The target is an ester cyclase from a Chloroflexota bacterium.

Target sequence: MGAEEGKMPGNEHTLVFRRLIEEGFNGGRLSVLDELLTADFVDHSPCQKLGGAADLRERIALLRIALPDLHACVDQLAAADNMTWAAVTIRGTARGVPGLPASDECLGFSRVETCRYVNGRIAEYWSETADLLEQLGISVP

Starting minibinder: QRRKLTKEQVFEAIDYLVEKAKEEGFDEIDAEEIKEAVEKNGNRSKSLKSKKLGVYFSAINDFLMAVINV

The two are predicted to dock like this:
């Protein structure tokens, strides 16, 4: 574990990513981000304006509020160099939202989550989700 | 195949999330501010004035994506 870059620790990186998903998204233990992220962590996801760890914590918290039964599945996970790439399926239900139909709990959406690591912690994070309004055909003036 | 949502349905989801977030003690954010950002253009990164607004937008996007039946 001595080398700064590099390295062979692909299995270590995949374990860190799985902890983000299982403990953070699925478990709601958002203090885990203090263990998993670097101090200068940057969230590159759309609309985040280079968000930090506190912003990611809030983003996860809000998603869990919107979907109390949220479950993120890691469908595929690859590691190379100082990176991981994952196909993640996000599922949850929206029962009780006025004007929205109840979701079928066997459906959800998938996205790619990409991480770059420094010293075994996530330094950069991309959560690539299709633009909702373009995908749904809603016109935004 | 995708299910289309109306602007009214998107705005209802925004109201729902903001109300739930307030119940959980989150910083107050004006649901109208989010709705205005949705209406301005498809490139919402340029219309977002704060990281807080972007956090809500990202959460709403994920929420709606999850509830769409295909």
């Amino acid at each position: 574990m001595g080398a700064e870059e590099g390295k062979m620790p692909g299995n270590e990186h995949t374990l860190v990513f799985r902890r983000l998903i299982e403990e953070g998204f699925n478990g709601g233990r958002l203090s885990v981000l203090d263990e998993l992220l670097t101090a200068d962590f940057v969230d590159h996801s759309p609309c985040q304006k280079l968000g930090g760890a506190a912003d990611l914590r809030e983003r996860i918290a809000l998603l869990r509020i919107a979907l109390p039964d949220l479950h993120a599945c890691v469908d595929q996970l690859a590691a190379a160099d100082n990176m991981t790439w994952a196909a993640v399926t996000i599922r949850g239900t929206a029962r009780g939202v006025p004007g929205l139909p109840a979701s079928d709990e066997c459906l959800g959406f998938s996205r790619v989550e990409t991480c770059r690591y420094v010293n075994g912690r996530i330094a950069e994070y991309w959560s690539e989700t299709a633009d909702l309004l373009e995908q749904l055909g809603i016109s935004v003036p | 195949q995708r299910r289309k949502l109306t602007k009214e349905q998107v705005f209802e989801a925004i109201d729902y999330l903001v109300e739930k977030a307030k119940e959980e003690g989150f910083d107050e954010i004006d649901a109208e501010e989010i709705k205005e950002a949705v209406e301005k253009n498809g490139n919402r990164s340029k219309s977002l004035k704060s990281k807080k607004l972007g956090v809500y937008f990202s959460a709403i996007n994920d929420f709606l994506m999850a509830v769409i039946n295909v």

All structures and binding effects described here come from computational prediction, not laboratory measurement.

## Mutant 1: F26W+S58F

The binder received F26W+S58F, and predicted binding declined. Trp26 kept the old contacts and added the target's Ala61. Phe58 packed against the target's Ser45 to Cys47 loop but gave up serine's hydrogen bonds to Pro46 and Gln48, and binder Gly54 also lost its bond to Gln48. Those polar losses may have outweighed the added packing, and the starting design remained the current lead.

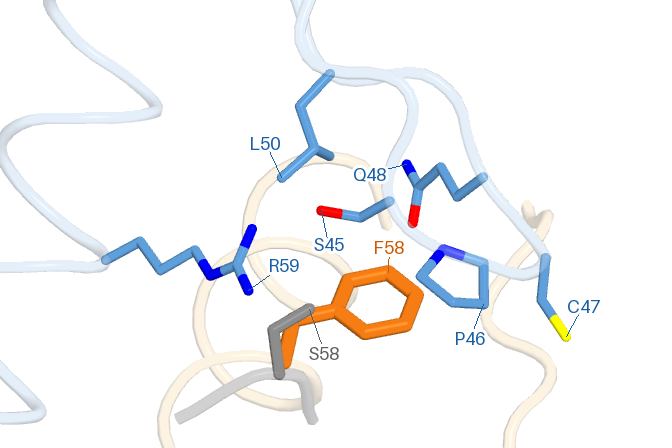
S58F near target Pro46, Gln48 and Arg59, with the old side chain gray, the new one orange and target residues blue. Here and below, any dashes link polar atoms that lie close in one sampled model; the text follows the consensus of the predictions, so the two can differ.

## Mutant 2: R2E+N61R+A66Q

Introducing R2E+N61R+A66Q sharply lowered predicted binding, leaving no reliable pose. Binder Asn61 had hydrogen-bonded to the target backbone at Ala130 and Leu132, and binder Ala66 had rested against target Phe109. Longer side chains may not fit there, though no edit was tested alone.

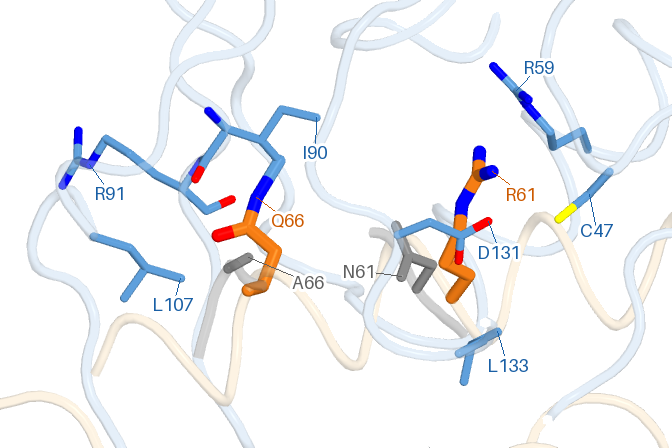
N61R+A66Q with target Ile90, Leu107 and Asp131.

## Mutant 3: Y16W+L17I

According to the prediction, Y16W+L17I bound better than the current lead, and so replaced it. In the binder's first helix, Tyr16 had touched target Val97, whereas the broader tryptophan covered Gly96 through Pro98 and hydrogen-bonded to the Gly96 backbone. Ile17 kept leucine's contact with target Ala66 and added Ile65. Either edit could have helped by covering more nonpolar surface.

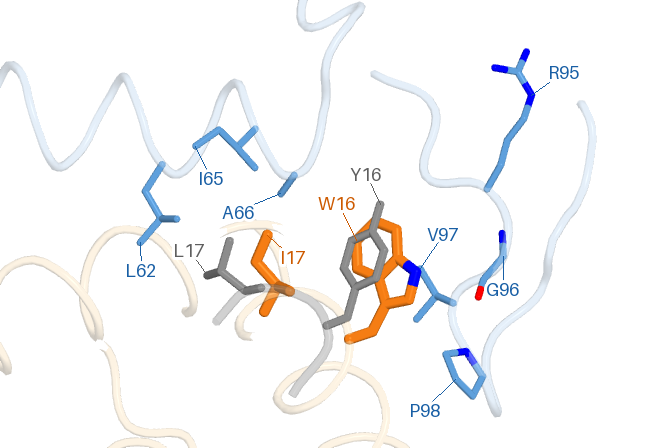
Y16W+L17I with target Ile65, Ala66 and Gly96 to Pro98.

## Mutant 4: R3G+K51M+D62E

With R3G+K51M+D62E, the computed outcome was a steep decline. Gly3 lost arginine's packing on target Pro101, and Met51 traded a salt bridge with target Asp55 for contact with Leu50. Glu62 still paired with target Arg111 but no longer with Arg59. Lost charge pairing is a plausible cause, but the blame cannot be divided.

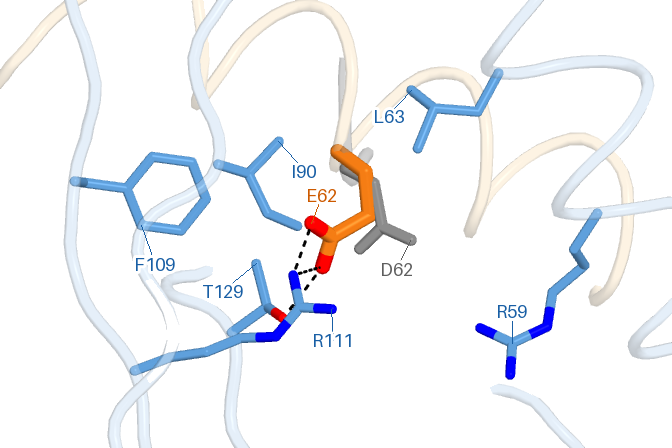
D62E with target Arg59, Arg111 and Thr129.

## Mutant 5: K20L+E24N

Introducing K20L+E24N left predicted binding about the same. Leu20 settled against target Ile65, which lysine had only grazed, and Asn24 touched it as glutamate had. The extra hydrophobic contact brought no evident benefit, and neither edit was kept.

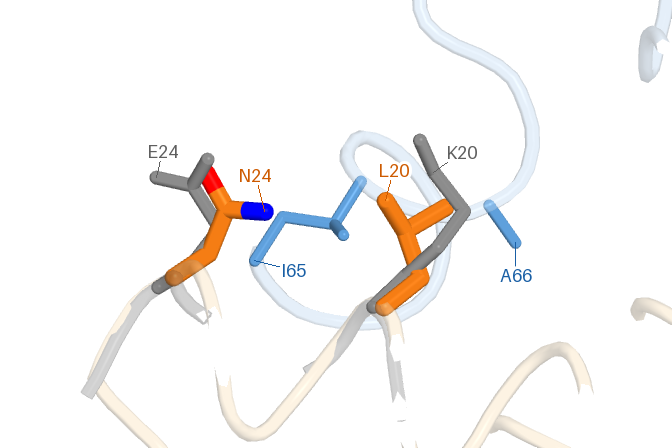
K20L+E24N beside target Ile65 and Ala66.

## Mutant 6: E39N+D62L+M65E

The E39N+D62L+M65E mutant was predicted to bind far worse than the current lead and could not be placed with confidence. Leucine cannot reproduce binder Asp62's salt bridges to target Arg59 and Arg111, while Glu65 put a charge where methionine had met target Phe109. Both look like chemical mismatches. Binder Glu39 had been only marginally involved.

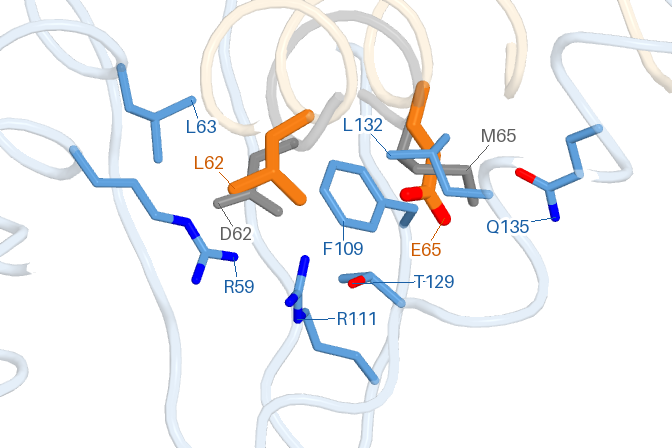
D62L+M65E with target Arg59, Phe109 and Arg111.

## Mutant 7: W16Y+N61F

The edits W16Y+N61F produced essentially no change in modelled binding. Tyr16 held on to target Val97 and Pro98 but lost Gly96, while Phe61 kept target Leu132 and added Pro46. A loss and a gain may have cancelled out. The current lead retained Trp16 and Asn61.

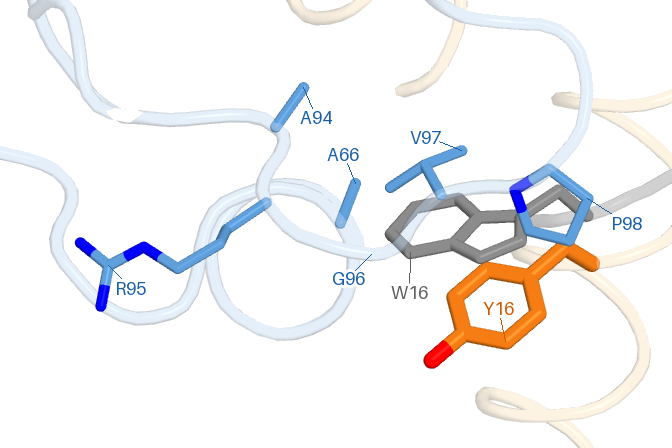
W16Y beside target Gly96, Val97 and Pro98.

## Mutant 8: E24F+R44K

Introducing E24F+R44K lowered predicted binding. Phe24 lay against target Ile65, just as glutamate had. Binder Arg44 had only brushed target Pro46, Cys47 and Asp131, and lysine found no lasting partner. These small differences do not clearly explain the decline.

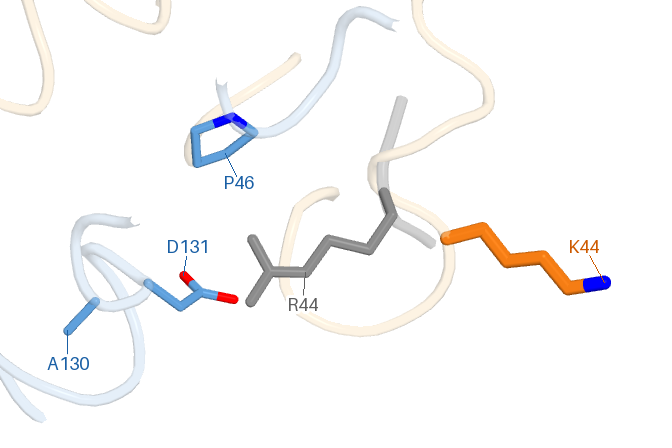
R44K with target Pro46, Ala130 and Asp131.

## Mutant 9: A21M+N41G+D62E

In the prediction, A21M+N41G+D62E bound better than the current lead, and all three edits were carried forward. Met21 reached target Leu62, which alanine had scarcely touched, while Gly41 stayed peripheral. Glu62 gave up the salt bridge to target Arg59 but kept Arg111, packed against Phe109 and hydrogen-bonded to Thr129.

D62E had also appeared in the much poorer mutant 4, so the accompanying edits evidently mattered. Methionine's longer hydrophobic reach is one plausible contributor.

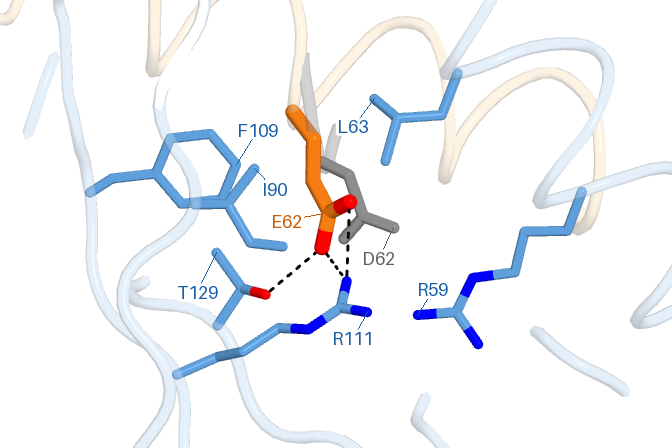
D62E with target Phe109, Arg111 and Thr129.

## Mutant 10: I29V+A66D

The binder was given I29V+A66D, and predicted binding fell steeply, with no dependable pose. Binder Ala66 had nestled against target Leu67 and Phe109, where burying a carboxylate would probably be costly. That seems a likelier cause than trimming binder Ile29, which hardly reached the target.

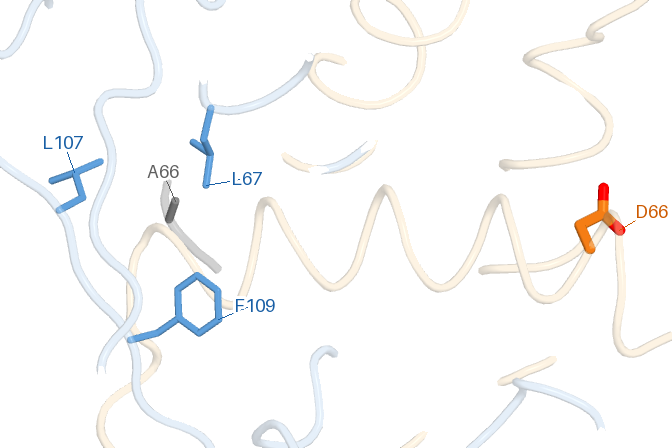
A66D laid onto the earlier design's pose, with target Leu67, Leu107 and Phe109.

## Mutant 11: L5F+S50E+A66I

Introducing L5F+S50E+A66I greatly weakened modelled binding. Phe5 packed against target Leu100, Glu50 found no stable contact, and Ile66 added target Leu63 and Ile90 to alanine's partners. However, binder Leu48 and Lys51 let go of the target loop around Lys49. Added bulk may have unsettled the fit, a reminder that local gains can accompany losses elsewhere.

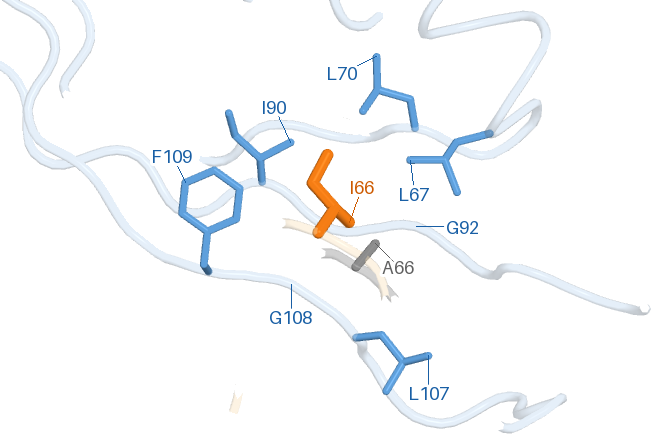
A66I among target Leu67, Ile90 and Phe109.

## Mutant 12: E24N+E39K+R44P

The prediction put E24N+E39K+R44P far below the current lead. Binder Arg44 by now formed a salt bridge with target Glu128; proline lost it and touched Cys47 instead. Binder Leu48 also lost its backbone hydrogen bond to target Lys49, suggesting that proline distorted the binder's loop. Asn24 still met target Ile65, and Lys39 only skimmed the target's tail.

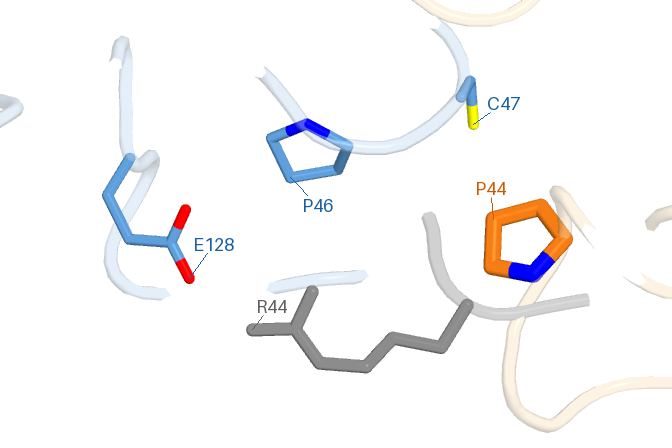
R44P with target Pro46, Cys47 and Glu128.

## Mutant 13: W16M+V55H+N69H

After W16M+V55H+N69H, computed binding dropped heavily and no trustworthy pose emerged. Binder Val55 had fitted against target Asp55, Glu58 and Arg59, where histidine may be too bulky. The mutant also removed Trp16's broad ring and changed Asn69 beside target Gly108, so the cause remained uncertain.

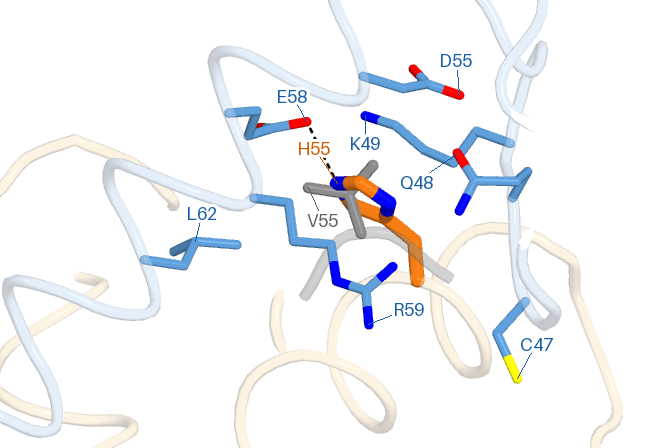
V55H with target Asp55, Glu58 and Arg59.

## Mutant 14: F26D+I29P+V70P

Introducing F26D+I29P+V70P severely reduced predicted binding and left the binder's placement unresolved. Binder Phe26 had covered target Glu58, Leu62 and Ile65. Aspartate would remove that nonpolar cover and could repel Glu58. The prolines replaced residues with little target contact but may have strained the backbone.

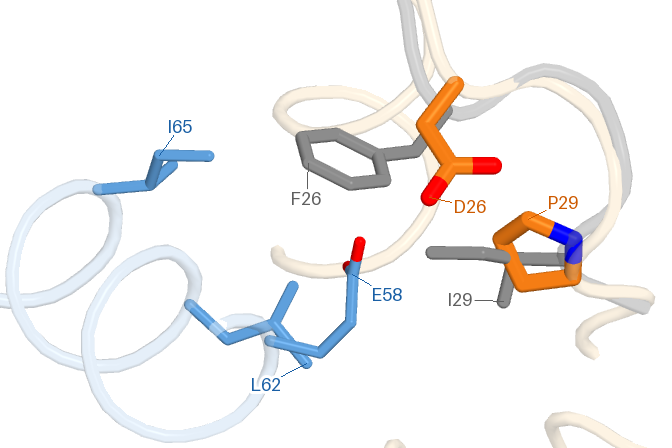
F26D+I29P near target Glu58, Leu62 and Ile65.

## Mutant 15: K40S+A66N

The K40S+A66N mutant was predicted to bind much worse than the current lead, without a convincing pose. Binder Lys40 had no regular target partner, which points toward the other edit. Asparagine is uncharged, but probably still too polar or too large for the space beside target Leu67 and Phe109.

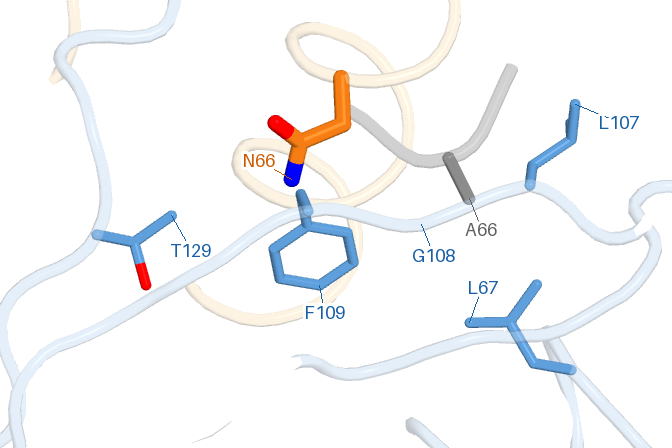
A66N laid onto the earlier design's pose, with target Leu67, Gly108 and Phe109.

## Mutant 16: M21I+R44W

The binder received M21I+R44W, and the predicted result was a large decline. Ile21 preserved the contact with target Leu62. Trp44 leaned on target Asp131, abandoning arginine's packing on Pro46 and salt bridge to Glu128. That loss is the more visible explanation, although a branched isoleucine might also suit the helix less well.

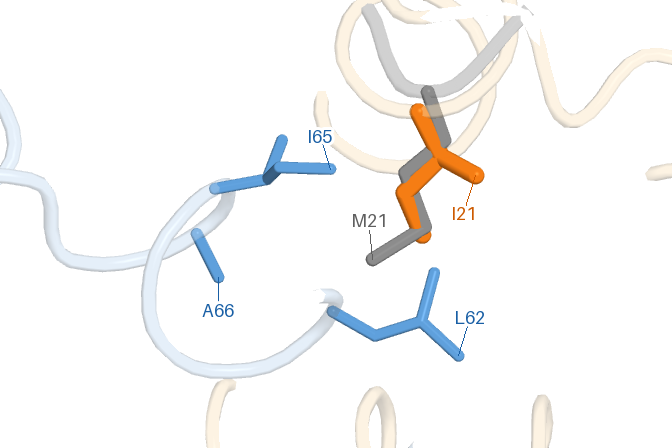
M21I beside target Leu62, Ile65 and Ala66.

## Mutant 17: Q9L+E12M+Y56L

Introducing Q9L+E12M+Y56L cut predicted binding sharply, and the pose shifted. Leu9 made no consistent contact, and Met12 touched target Val97 in place of Pro98. Leu56 hardly reached target Leu62, where tyrosine had packed, and binder Phe26 lost target Glu58 and Leu62. The tyrosine ring may have helped seat the binder on this helix.

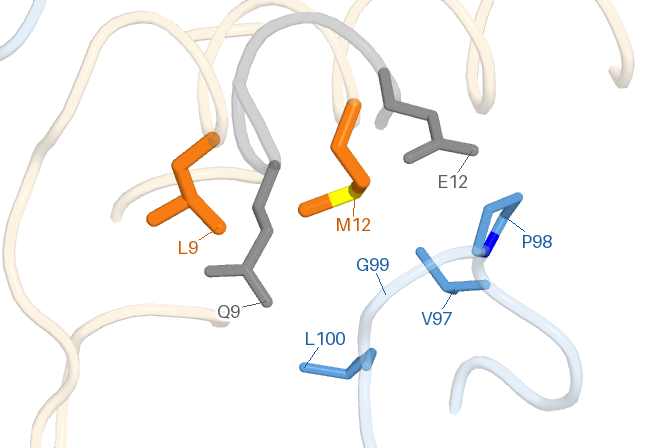
Q9L+E12M along target Val97 to Leu100.

## The resulting design

The best design was mutant 9, carrying Y16W+L17I+A21M+N41G+D62E. It was predicted to bind far better than the start, with a confidently modelled interface.

Final sequence: QRRKLTKEQVFEAIDWIVEKMKEEGFDEIDAEEIKEAVEKGGNRSKSLKSKKLGVYFSAINEFLMAVINV

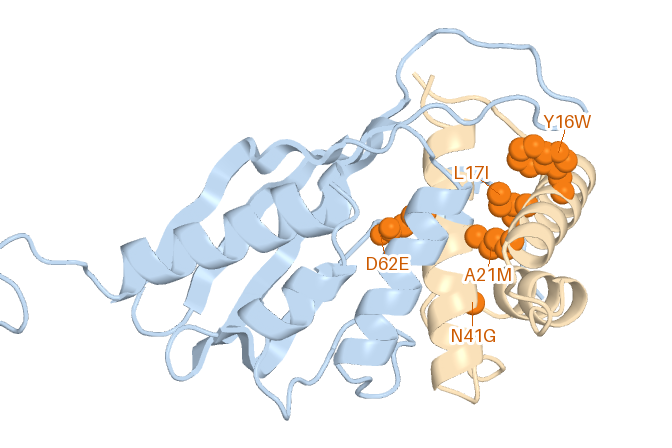
The whole final complex, with the target pale blue, the binder pale orange and side chains that differ from the start as orange spheres.

## What this target wants

The predictions favor hydrophobic cover for the target's Leu62, Ile65 and Ala66, supplied by binder Ile17, Met21, Phe26, Tyr56 and Phe63, along with an aromatic ring at binder position 16 against target Val97 and Pro98.

They also favor specific polar partners: an acid at binder position 62 facing target Arg111, arginine at 44 near target Glu128, and a small hydrogen-bonding residue at 58 beside target Gln48. Around target Phe109, the preferred binder residues were Met65 and the small Ala66. Every mutant that replaced this alanine fared far worse, though always with other edits present.

The predictions argue against charge on these nonpolar patches, extra bulk at binder positions 55, 58 and 66, and edits that break hydrogen bonds to the target's Gln48 and Lys49.